# Charge and shape matching on a helical HPt-domain surface: a supplementary note on minibinder design

The chemical problem here is a mixed surface. The target's site is almost entirely helical, with acidic and basic side chains crowded around a few aromatic and aliphatic ones. A binder has to place each charge opposite its counterpart and still bury enough apolar surface between the charges. Every structure and every change in binding described below comes from computation, not from an experiment.

The target is an HPt domain-containing protein from Bdellovibrionota, and the binder is a 94-residue helical minibinder.

Target sequence: MSEFDLKIKEFIEELGGFAETAERTLAEIEKDLLGNKEKFSVFFERMVAIRGTAQQLNLPAVAQIAKLGEEISVKARTAETRPQIRKCVGSLWDALTTIKYLLEHYTEKTTEEQDILVHRLEATLKAMGGARPSVDASEIDQLLKQRR

Starting binder, the first parent sequence: LKDPPSEEIKPILEGWLEKKLPIFEKTGDKAAVAAKIREFLNQYTANSLEKIVSHFYQFMSYEWKQATKEEKKALYSFHMTFREVYDKVYFARQ

The two are predicted to dock like this:
């Protein structure tokens, strides 16, 4: 087992503790979306730690997803509606599970999985950013039809 | 704000998973996890999508800790499929 493989194994073990705290925090937010949205700051702190370790280990895919998780956590604290907050909760679960998957399979080609998730997270960020959604024309059409 | 009725989402989710689960079951190192996914779906009795999503997160967290590296591929596929179907149904109603 290489020194790098040992460091990855240590990261996976450390992530187990981070993941439990993050998962519990997201579950608490789900129980009272408006009342517990301040708890996204706990998730933010965990994603910052994950990104830092991923950068140290030169794992750019994991670092990219953790950065997106940080950004969603920040925007989620200012969300005003239950559907917006729930979209953020689901996106953060997706990010966390994908980080776990990428670390477990760090020796394998995972580009398709990464691209699918990055697209989902960027869509969530743009929906939370408001005036300039990153959606295709059919989604815009659908929104316009809903506003009759 | 009301959750969508589970009668709408459950057949769609089961239809998706009936196509995927047999593939996992035939891939021997994923068969145990495929059985647990079927058990989770069979225990689904709530008429509220919010209840199933909370149980889904708990199921995923617990099973991930128990899973082998190969079983995690099946769990990840289930996670991403469940989330896609959930978002499609839930946010179409909002």
């Amino acid at each position: 087992m290489s020194e790098f493989d040992l460091k990855i194994k240590e990261f996976i073990e450390e992530l187990g503790g981070f993941a439990e705290t993050a998962e519990r925090t997201l579950a608490e937010i789900e129980k009272d979306l408006l009342g517990n949205k301040e708890k996204f700051s706990v998730f933010f702190e965990r994603m910052v730690a994950i990104r830092g370790t991923a950068q140290q280990l030169n794992l750019p895919a994991v670092a990219q997803i953790a950065k997106l998780g940080e950004e969603i956590s920040v925007k989620a604290r200012t969300a005003e509606t239950r559907p917006q907050i729930r979209k953020c909760v689901g996106s953060l679960w997706d990010a966390l599970t994908t980080i776990k998957y990428l670390l477990e399979h760090y020796t394998e080609k995972t580009t398709e999985e990464q691209d699918i998730l990055v697209h989902r997270l960027e869509a969530t960020l743009k929906a939370m950013g408001g005036a300039r959604p990153s959606v295709d024309a059919s989604e815009i059409d659908q929104l316009l039809k809903q506003r009759r | 704000l009301k959750d969508p009725p589970s009668e709408e989402i459950k057949p769609i989710l089961e239809g998706w998973l009936e196509k995927k689960l047999p593939i996992f079951e035939k891939t021997g190192d994923k068969a145990a996890v495929a059985a647990k996914i079927r058990e989770f779906l069979n225990q689904y009795t709530a008429n509220s999508l919010e209840k199933i999503v909370s149980h889904f997160y708990q199921f995923m967290s617990y099973e991930w800790k128990q899973a082998t590296k190969e079983e995690k591929k099946a769990l990840y596929s289930f996670h991403m499929t469940f989330r896609e179907v959930y978002d499609k149904v839930y946010f179409a109603r909002q």

In the starting model, binder helices 3 and 4 supply most of the contacts. Each design below is compared with the parent sequence current at that point.

## 1. p.Tyr76Ser + p.Glu84Tyr

Design 1 carries two helix 4 mutations, p.Tyr76Ser and p.Glu84Tyr, and is predicted to weaken binding greatly; the parent sequence stays. In the parent, binder Tyr76 lies against target Thr97, Thr98, Tyr101 and Glu113 and hydrogen-bonds to Thr98, while Glu84 only grazes Arg120. The mutant complex has no reliable model, so its new contacts are unknown. Serine is probably too small to replace the tyrosine's contacts, though the pair does not isolate that effect.

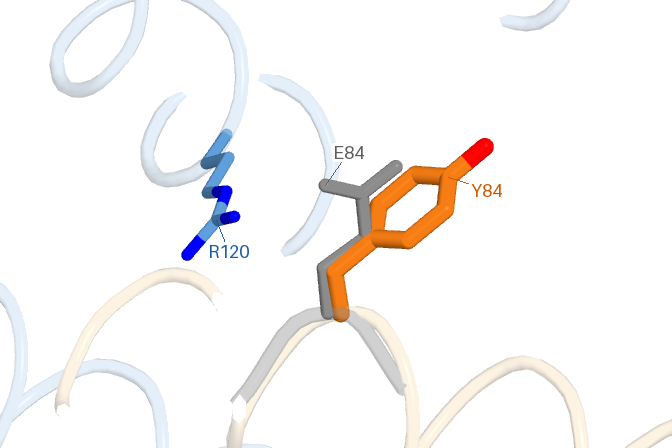
Close-up of p.Glu84Tyr laid onto the parent pose, with the old side chain gray, the new one orange and target Arg120 blue. Here and below, any dashes link polar atoms that lie close in one sampled model; the text follows the consensus of the predictions, so the two can differ.

## 2. p.Lys73Leu + p.Glu84Asn

Design 2 also changes helix 4, through p.Lys73Leu and p.Glu84Asn. It ranks about level with the parent sequence, which is kept. Lys73 originally contacts target Tyr101 and His105 and forms a salt bridge with Glu108; Leu73 keeps only a faint touch on Tyr101. Asn84, in turn, gains a hydrogen bond to Arg120. The losses and the gain may roughly offset each other.

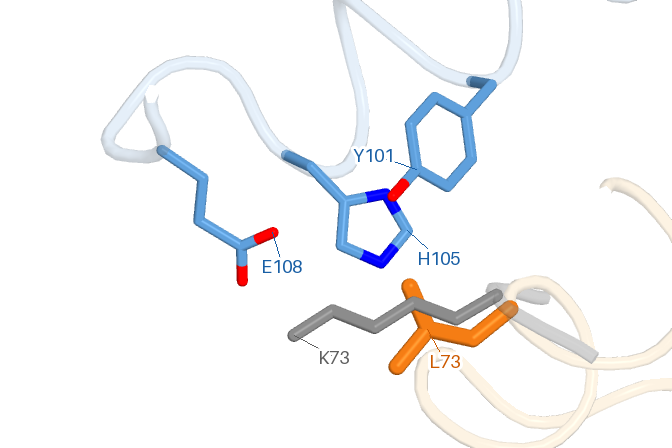
Close-up of p.Lys73Leu, with target Tyr101, His105 and Glu108.

## 3. p.Leu1Ile + p.Ser61Ile + p.Lys73Phe

Design 3 joins p.Leu1Ile in the N-terminal loop, p.Ser61Ile in helix 3 and p.Lys73Phe in helix 4. Predicted binding is essentially unchanged, and the parent sequence remains. Ile1 now rests on target Arg82. Ile61 replaces a hydrogen bond to Glu23 with simple contact, and Phe73 keeps Tyr101 but gives up His105 and the Glu108 salt bridge. An aromatic ring can plausibly sit against Tyr101, which may help make up for the lost charge pair.

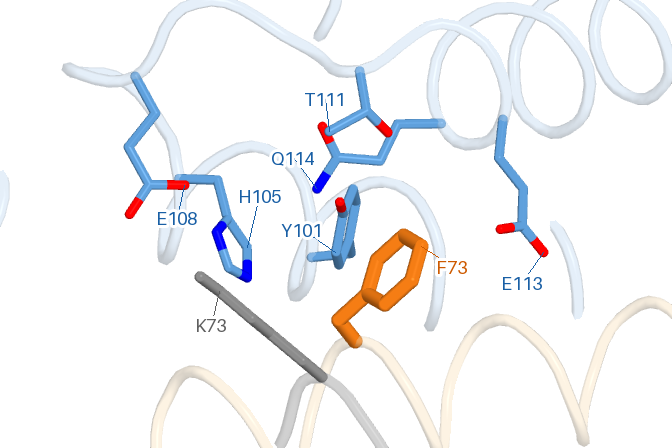
Close-up of p.Lys73Phe, with target Tyr101, His105, Glu108, Thr111, Glu113 and Gln114.

## 4. p.Glu50Ile + p.Lys69Arg + p.Arg83Lys

Design 4 combines p.Glu50Ile in helix 3 with p.Lys69Arg and p.Arg83Lys in helix 4, and it ranks far worse in the predictions. The parent sequence is retained. Ile50 still touches target Arg86 but cannot keep Glu50's salt bridge to it. Lys83 preserves the salt bridge with Asp94 yet loses Arg83's hydrogen bond to the backbone of Gly90. Arg69 actually gains polar contacts, with Glu108 and the backbone of Glu104. The lost acid at position 50 is a likely contributor, but the three mutations are not separated.

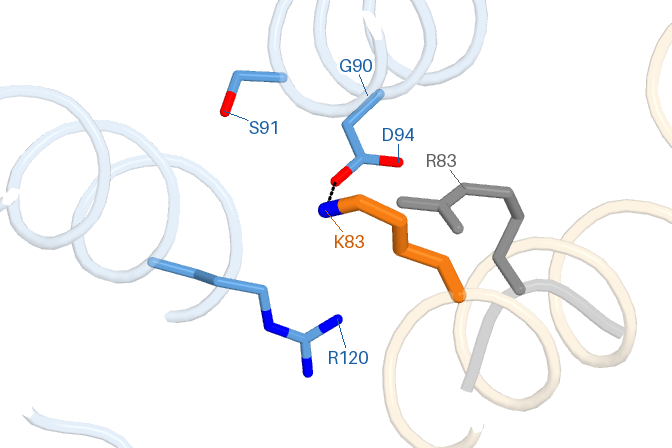
Close-up of p.Arg83Lys, with target Gly90, Ser91, Asp94 and Arg120.

## 5. p.Leu1Met + p.Lys65His + p.Lys72Asp

Design 5 contains p.Leu1Met in the N-terminal loop, p.Lys65His in helix 3 and p.Lys72Asp in helix 4. It is predicted to diminish binding, so the parent sequence stands. Lys72 pairs with target Glu104 in the parent; Asp72 instead sets one negative charge near another. His65 loses the salt bridge that Lys65 makes with Glu20, and Met1 has no lasting contact. Repulsion at Glu104 probably contributes, alongside whatever the other two changes cost.

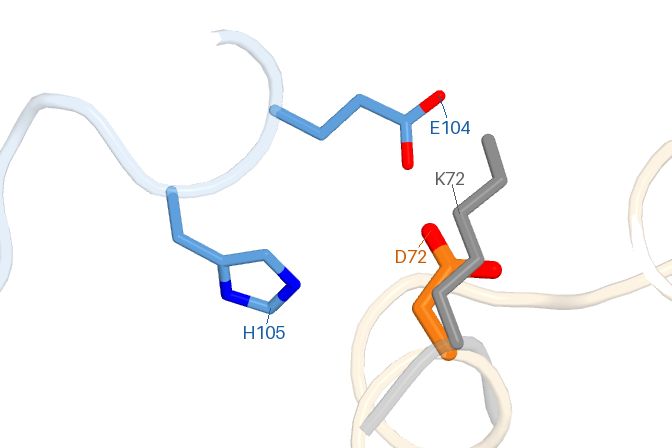
Close-up of p.Lys72Asp, with target Glu104 and His105.

## 6. p.Val53Glu + p.His79Tyr

Design 6 pairs p.Val53Glu in helix 3 with p.His79Tyr in helix 4. It is predicted to strengthen binding and becomes the new parent sequence. Val53 hardly meets the target, whereas Glu53 forms a salt bridge with Arg86, despite lying near the acidic Glu30. His79 contacts Trp93, Asp94 and Thr97 and hydrogen-bonds to Asp94. Tyr79 keeps that hydrogen bond and adds others to the backbone of Trp93 and Asp94. Both changes add polar contacts, which may explain the gain, but their shares are unknown.

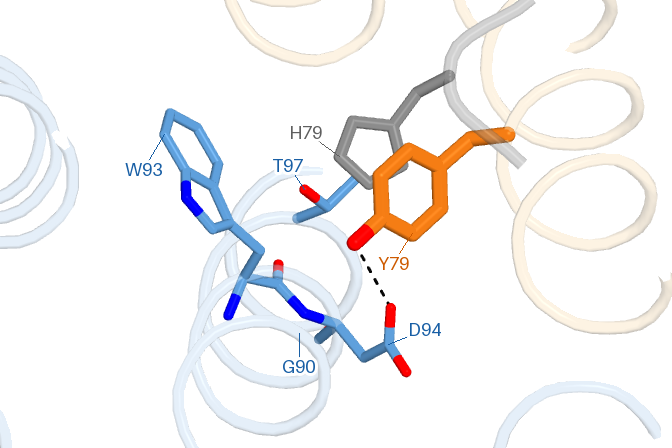
Close-up of p.His79Tyr, with target Gly90, Trp93, Asp94 and Thr97.

## 7. p.Glu8Trp + p.Lys65His + p.Arg93Val

Design 7 brings together p.Glu8Trp in helix 1, p.Lys65His in helix 3 and p.Arg93Val at the end of helix 4. Predicted binding drops sharply, and the parent sequence is unchanged. Trp8 finds a new apolar partner in target Ile140, where Glu8 had none. His65 again lacks the salt bridge to Glu20, and position 93 has no lasting contact before or after. These contacts do not account for so large a loss.

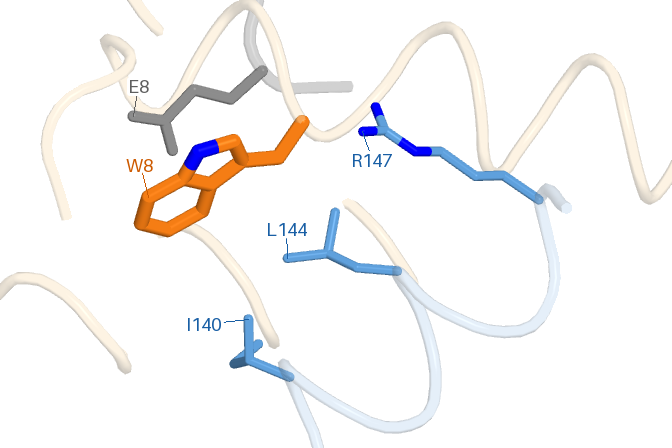
Close-up of p.Glu8Trp, with target Ile140, Leu144 and Arg147.

## 8. p.Pro11Ile + p.Glu50Val + p.Lys72Glu

Design 8 comprises p.Pro11Ile in helix 1, p.Glu50Val in helix 3 and p.Lys72Glu in helix 4, and it ranks worse in the predictions. The parent sequence carries on. In that parent, Glu50 forms salt bridges with both target Arg82 and Arg86; Val50 merely grazes Arg86. Glu72 hydrogen-bonds to His105 but sits near the like-charged Glu104. Position 11 lies away from the target in both models. Two charge pairings are disrupted at once, a plausible though unseparated cause.

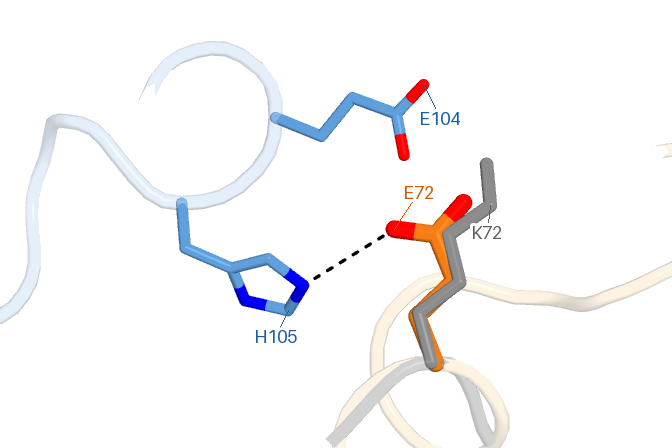
Close-up of p.Lys72Glu, with target Glu104 and His105.

## 9. p.Tyr57Phe + p.Glu84Val

Design 9 links p.Tyr57Phe in helix 3 to p.Glu84Val in helix 4. It is predicted to weaken binding, leaving the parent sequence in place. The modelled binder shifts on the target: Phe57 loses Tyr57's contact with Trp93, and Glu50 loses Arg82 and Arg86. Val84 touches Arg120 but, being uncharged, cannot form Glu84's salt bridge with it. Which mutation prompts the shift is unclear.

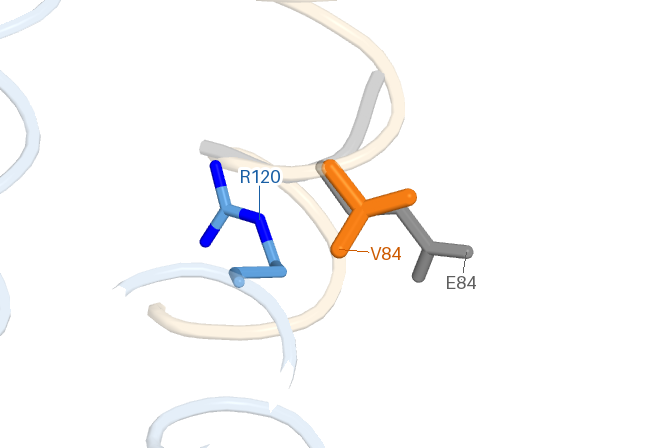
Close-up of p.Glu84Val, with target Arg120.

## 10. p.Glu53Gln + p.Arg93Ile

Design 10 has p.Glu53Gln in helix 3 and p.Arg93Ile in helix 4; it ranks worse by prediction, and the parent sequence persists. Gln53 is neutral, so the salt bridge with target Arg86 disappears and only a slight contact with Glu30 remains. Glu50 also loses its contacts with Arg82 and Arg86, although binder Asp3 gains a salt bridge with Arg86. Position 93 has no lasting contact either way. Reduced negative charge facing the arginines is the likelier explanation.

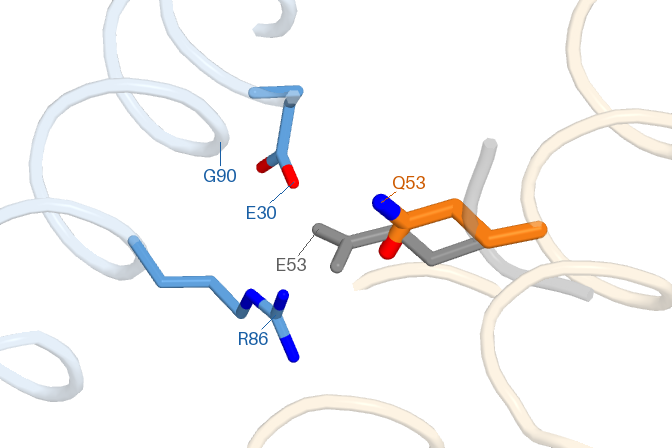
Close-up of p.Glu53Gln, with target Glu30, Arg86 and Gly90.

## 11. p.Glu7Arg + p.Arg83Glu

Design 11 reverses two charges, with p.Glu7Arg in helix 1 and p.Arg83Glu in helix 4. It is predicted to diminish binding severely, so the parent sequence holds. Glu7 has no lasting target contact, while Arg83 forms a salt bridge with Asp94 and hydrogen-bonds to the backbone of Gly90. The mutant has no trustworthy model. Glu83 would probably repel Asp94, but the pair leaves this untested on its own.

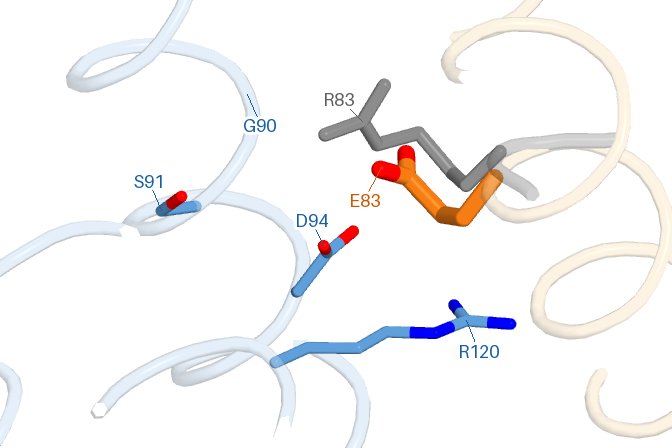
Close-up of p.Arg83Glu laid onto the parent pose, with target Gly90, Ser91, Asp94 and Arg120.

## 12. p.Tyr57Val + p.Tyr76Leu

Design 12 replaces two tyrosines, through p.Tyr57Val in helix 3 and p.Tyr76Leu in helix 4. Predicted binding falls by a large margin, and the parent sequence is kept. Tyr57 rests on target Trp93; Tyr76 spans Thr97, Thr98, Tyr101 and Glu113 and hydrogen-bonds to Thr98. No dependable model shows what replaces these contacts. Leucine cannot make the side-chain hydrogen bond, and two aromatic rings vanish together, so the loss is reasonable but shared.

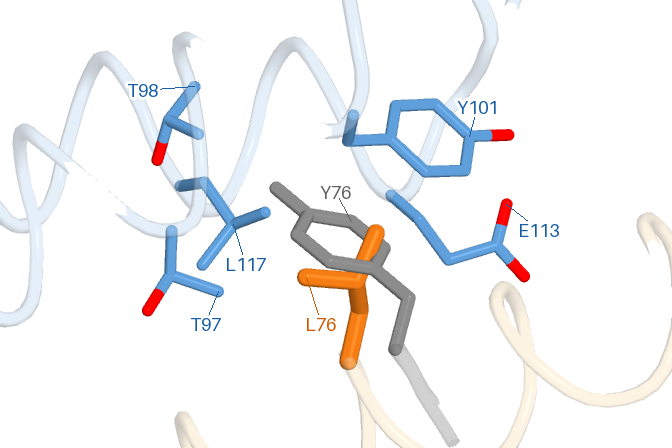
Close-up of p.Tyr76Leu, with target Thr97, Thr98, Tyr101, Glu113 and Leu117.

## 13. p.Lys72His + p.Arg93Val

Design 13 places p.Lys72His and p.Arg93Val in helix 4. It ranks worse in the predictions, and the parent sequence does not change. His72 still touches target Glu104 but lacks Lys72's salt bridge, perhaps because histidine is only weakly basic. Val93, like Arg93, has no lasting contact. Elsewhere, Glu84 loses its salt bridge with Arg120, so position 72 may not be the whole story.

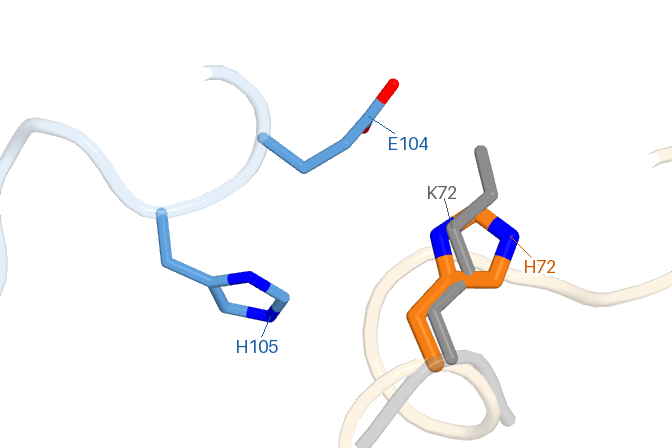
Close-up of p.Lys72His, with target Glu104 and His105.

## 14. p.Lys20Gln + p.Thr45Ser + p.Tyr57Phe

Design 14 unites p.Lys20Gln in helix 1, p.Thr45Ser in a loop and p.Tyr57Phe in helix 3. It is predicted to boost binding and becomes the new parent sequence. Positions 20 and 45 have no lasting target contact before or after. Phe57 keeps Tyr57's contact with Trp93 and adds Gly90, a good match for an apolar ring. The same mutation occurs in the weaker design 9, so its benefit may depend on the surrounding pose.

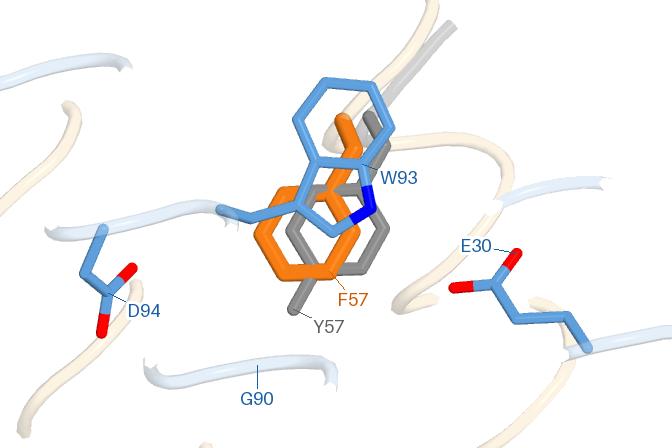
Close-up of p.Tyr57Phe, with target Glu30, Gly90, Trp93 and Asp94.

## 15. p.Phe57Tyr + p.Tyr90Phe

Design 15 moves a hydroxyl group between positions, with p.Phe57Tyr in helix 3 and p.Tyr90Phe in helix 4. Predicted binding is about the same, and the parent sequence remains. Tyr57 retains target Trp93 but loses Gly90, while Phe90 rests more firmly on Arg86 than Tyr90 does. These small shifts may cancel.

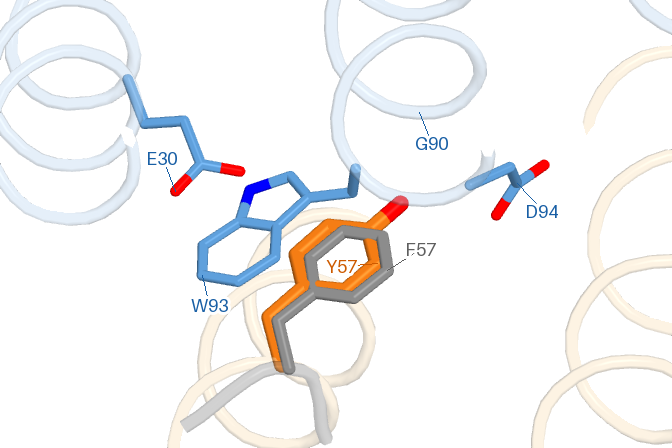
Close-up of p.Phe57Tyr, with target Glu30, Gly90, Trp93 and Asp94.

## The final sequence and what the target wants

Design 14 is the overall best and is predicted to bind far more strongly than the starting binder. It differs by p.Lys20Gln, p.Thr45Ser, p.Val53Glu, p.Tyr57Phe and p.His79Tyr.

Final binder: LKDPPSEEIKPILEGWLEKQLPIFEKTGDKAAVAAKIREFLNQYSANSLEKIESHFFQFMSYEWKQATKEEKKALYSFYMTFREVYDKVYFARQ

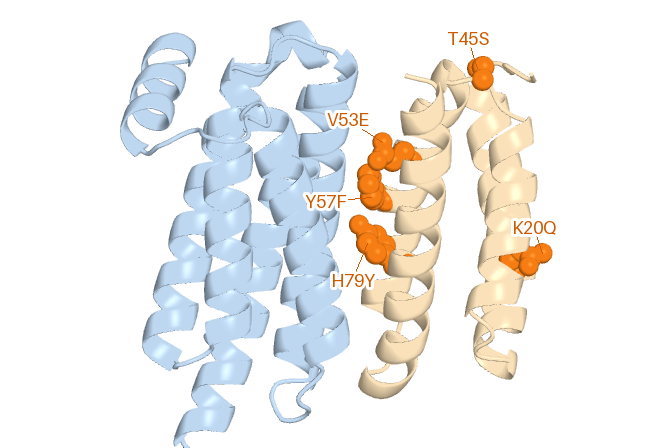
The whole final complex, with the target pale blue, the binder pale orange and the side chains that differ from the start shown as orange spheres.

The predictions favor acids at binder positions 50 and 53, facing target Arg82 and Arg86; every design that neutralizes either one ranks worse, always with other mutations present. Position 83 favors arginine, beside Asp94 and Gly90, and both lysine and glutamate appear only in much weaker designs. Position 72 favors lysine opposite Glu104: aspartate, glutamate and histidine all accompany losses, so added negative charge there is best avoided.

Between these charges, the site favors aromatic side chains. Tyrosine suits position 76, where serine and leucine both coincide with large predicted losses. Position 57 accepts phenylalanine or tyrosine against Trp93, while valine appears only in a failing pair. Tyrosine at 79 is favored for its polar contacts around Asp94, although it is tested only together with Glu53.

Position 73 is more forgiving, since leucine and phenylalanine both leave predicted binding about level. Position 84 is less settled: asparagine is tolerated in one pair, but tyrosine and valine occur in weaker designs. In short, the predictions favor keeping the charge pairs and the aromatic contacts together, and avoiding changes that give up either.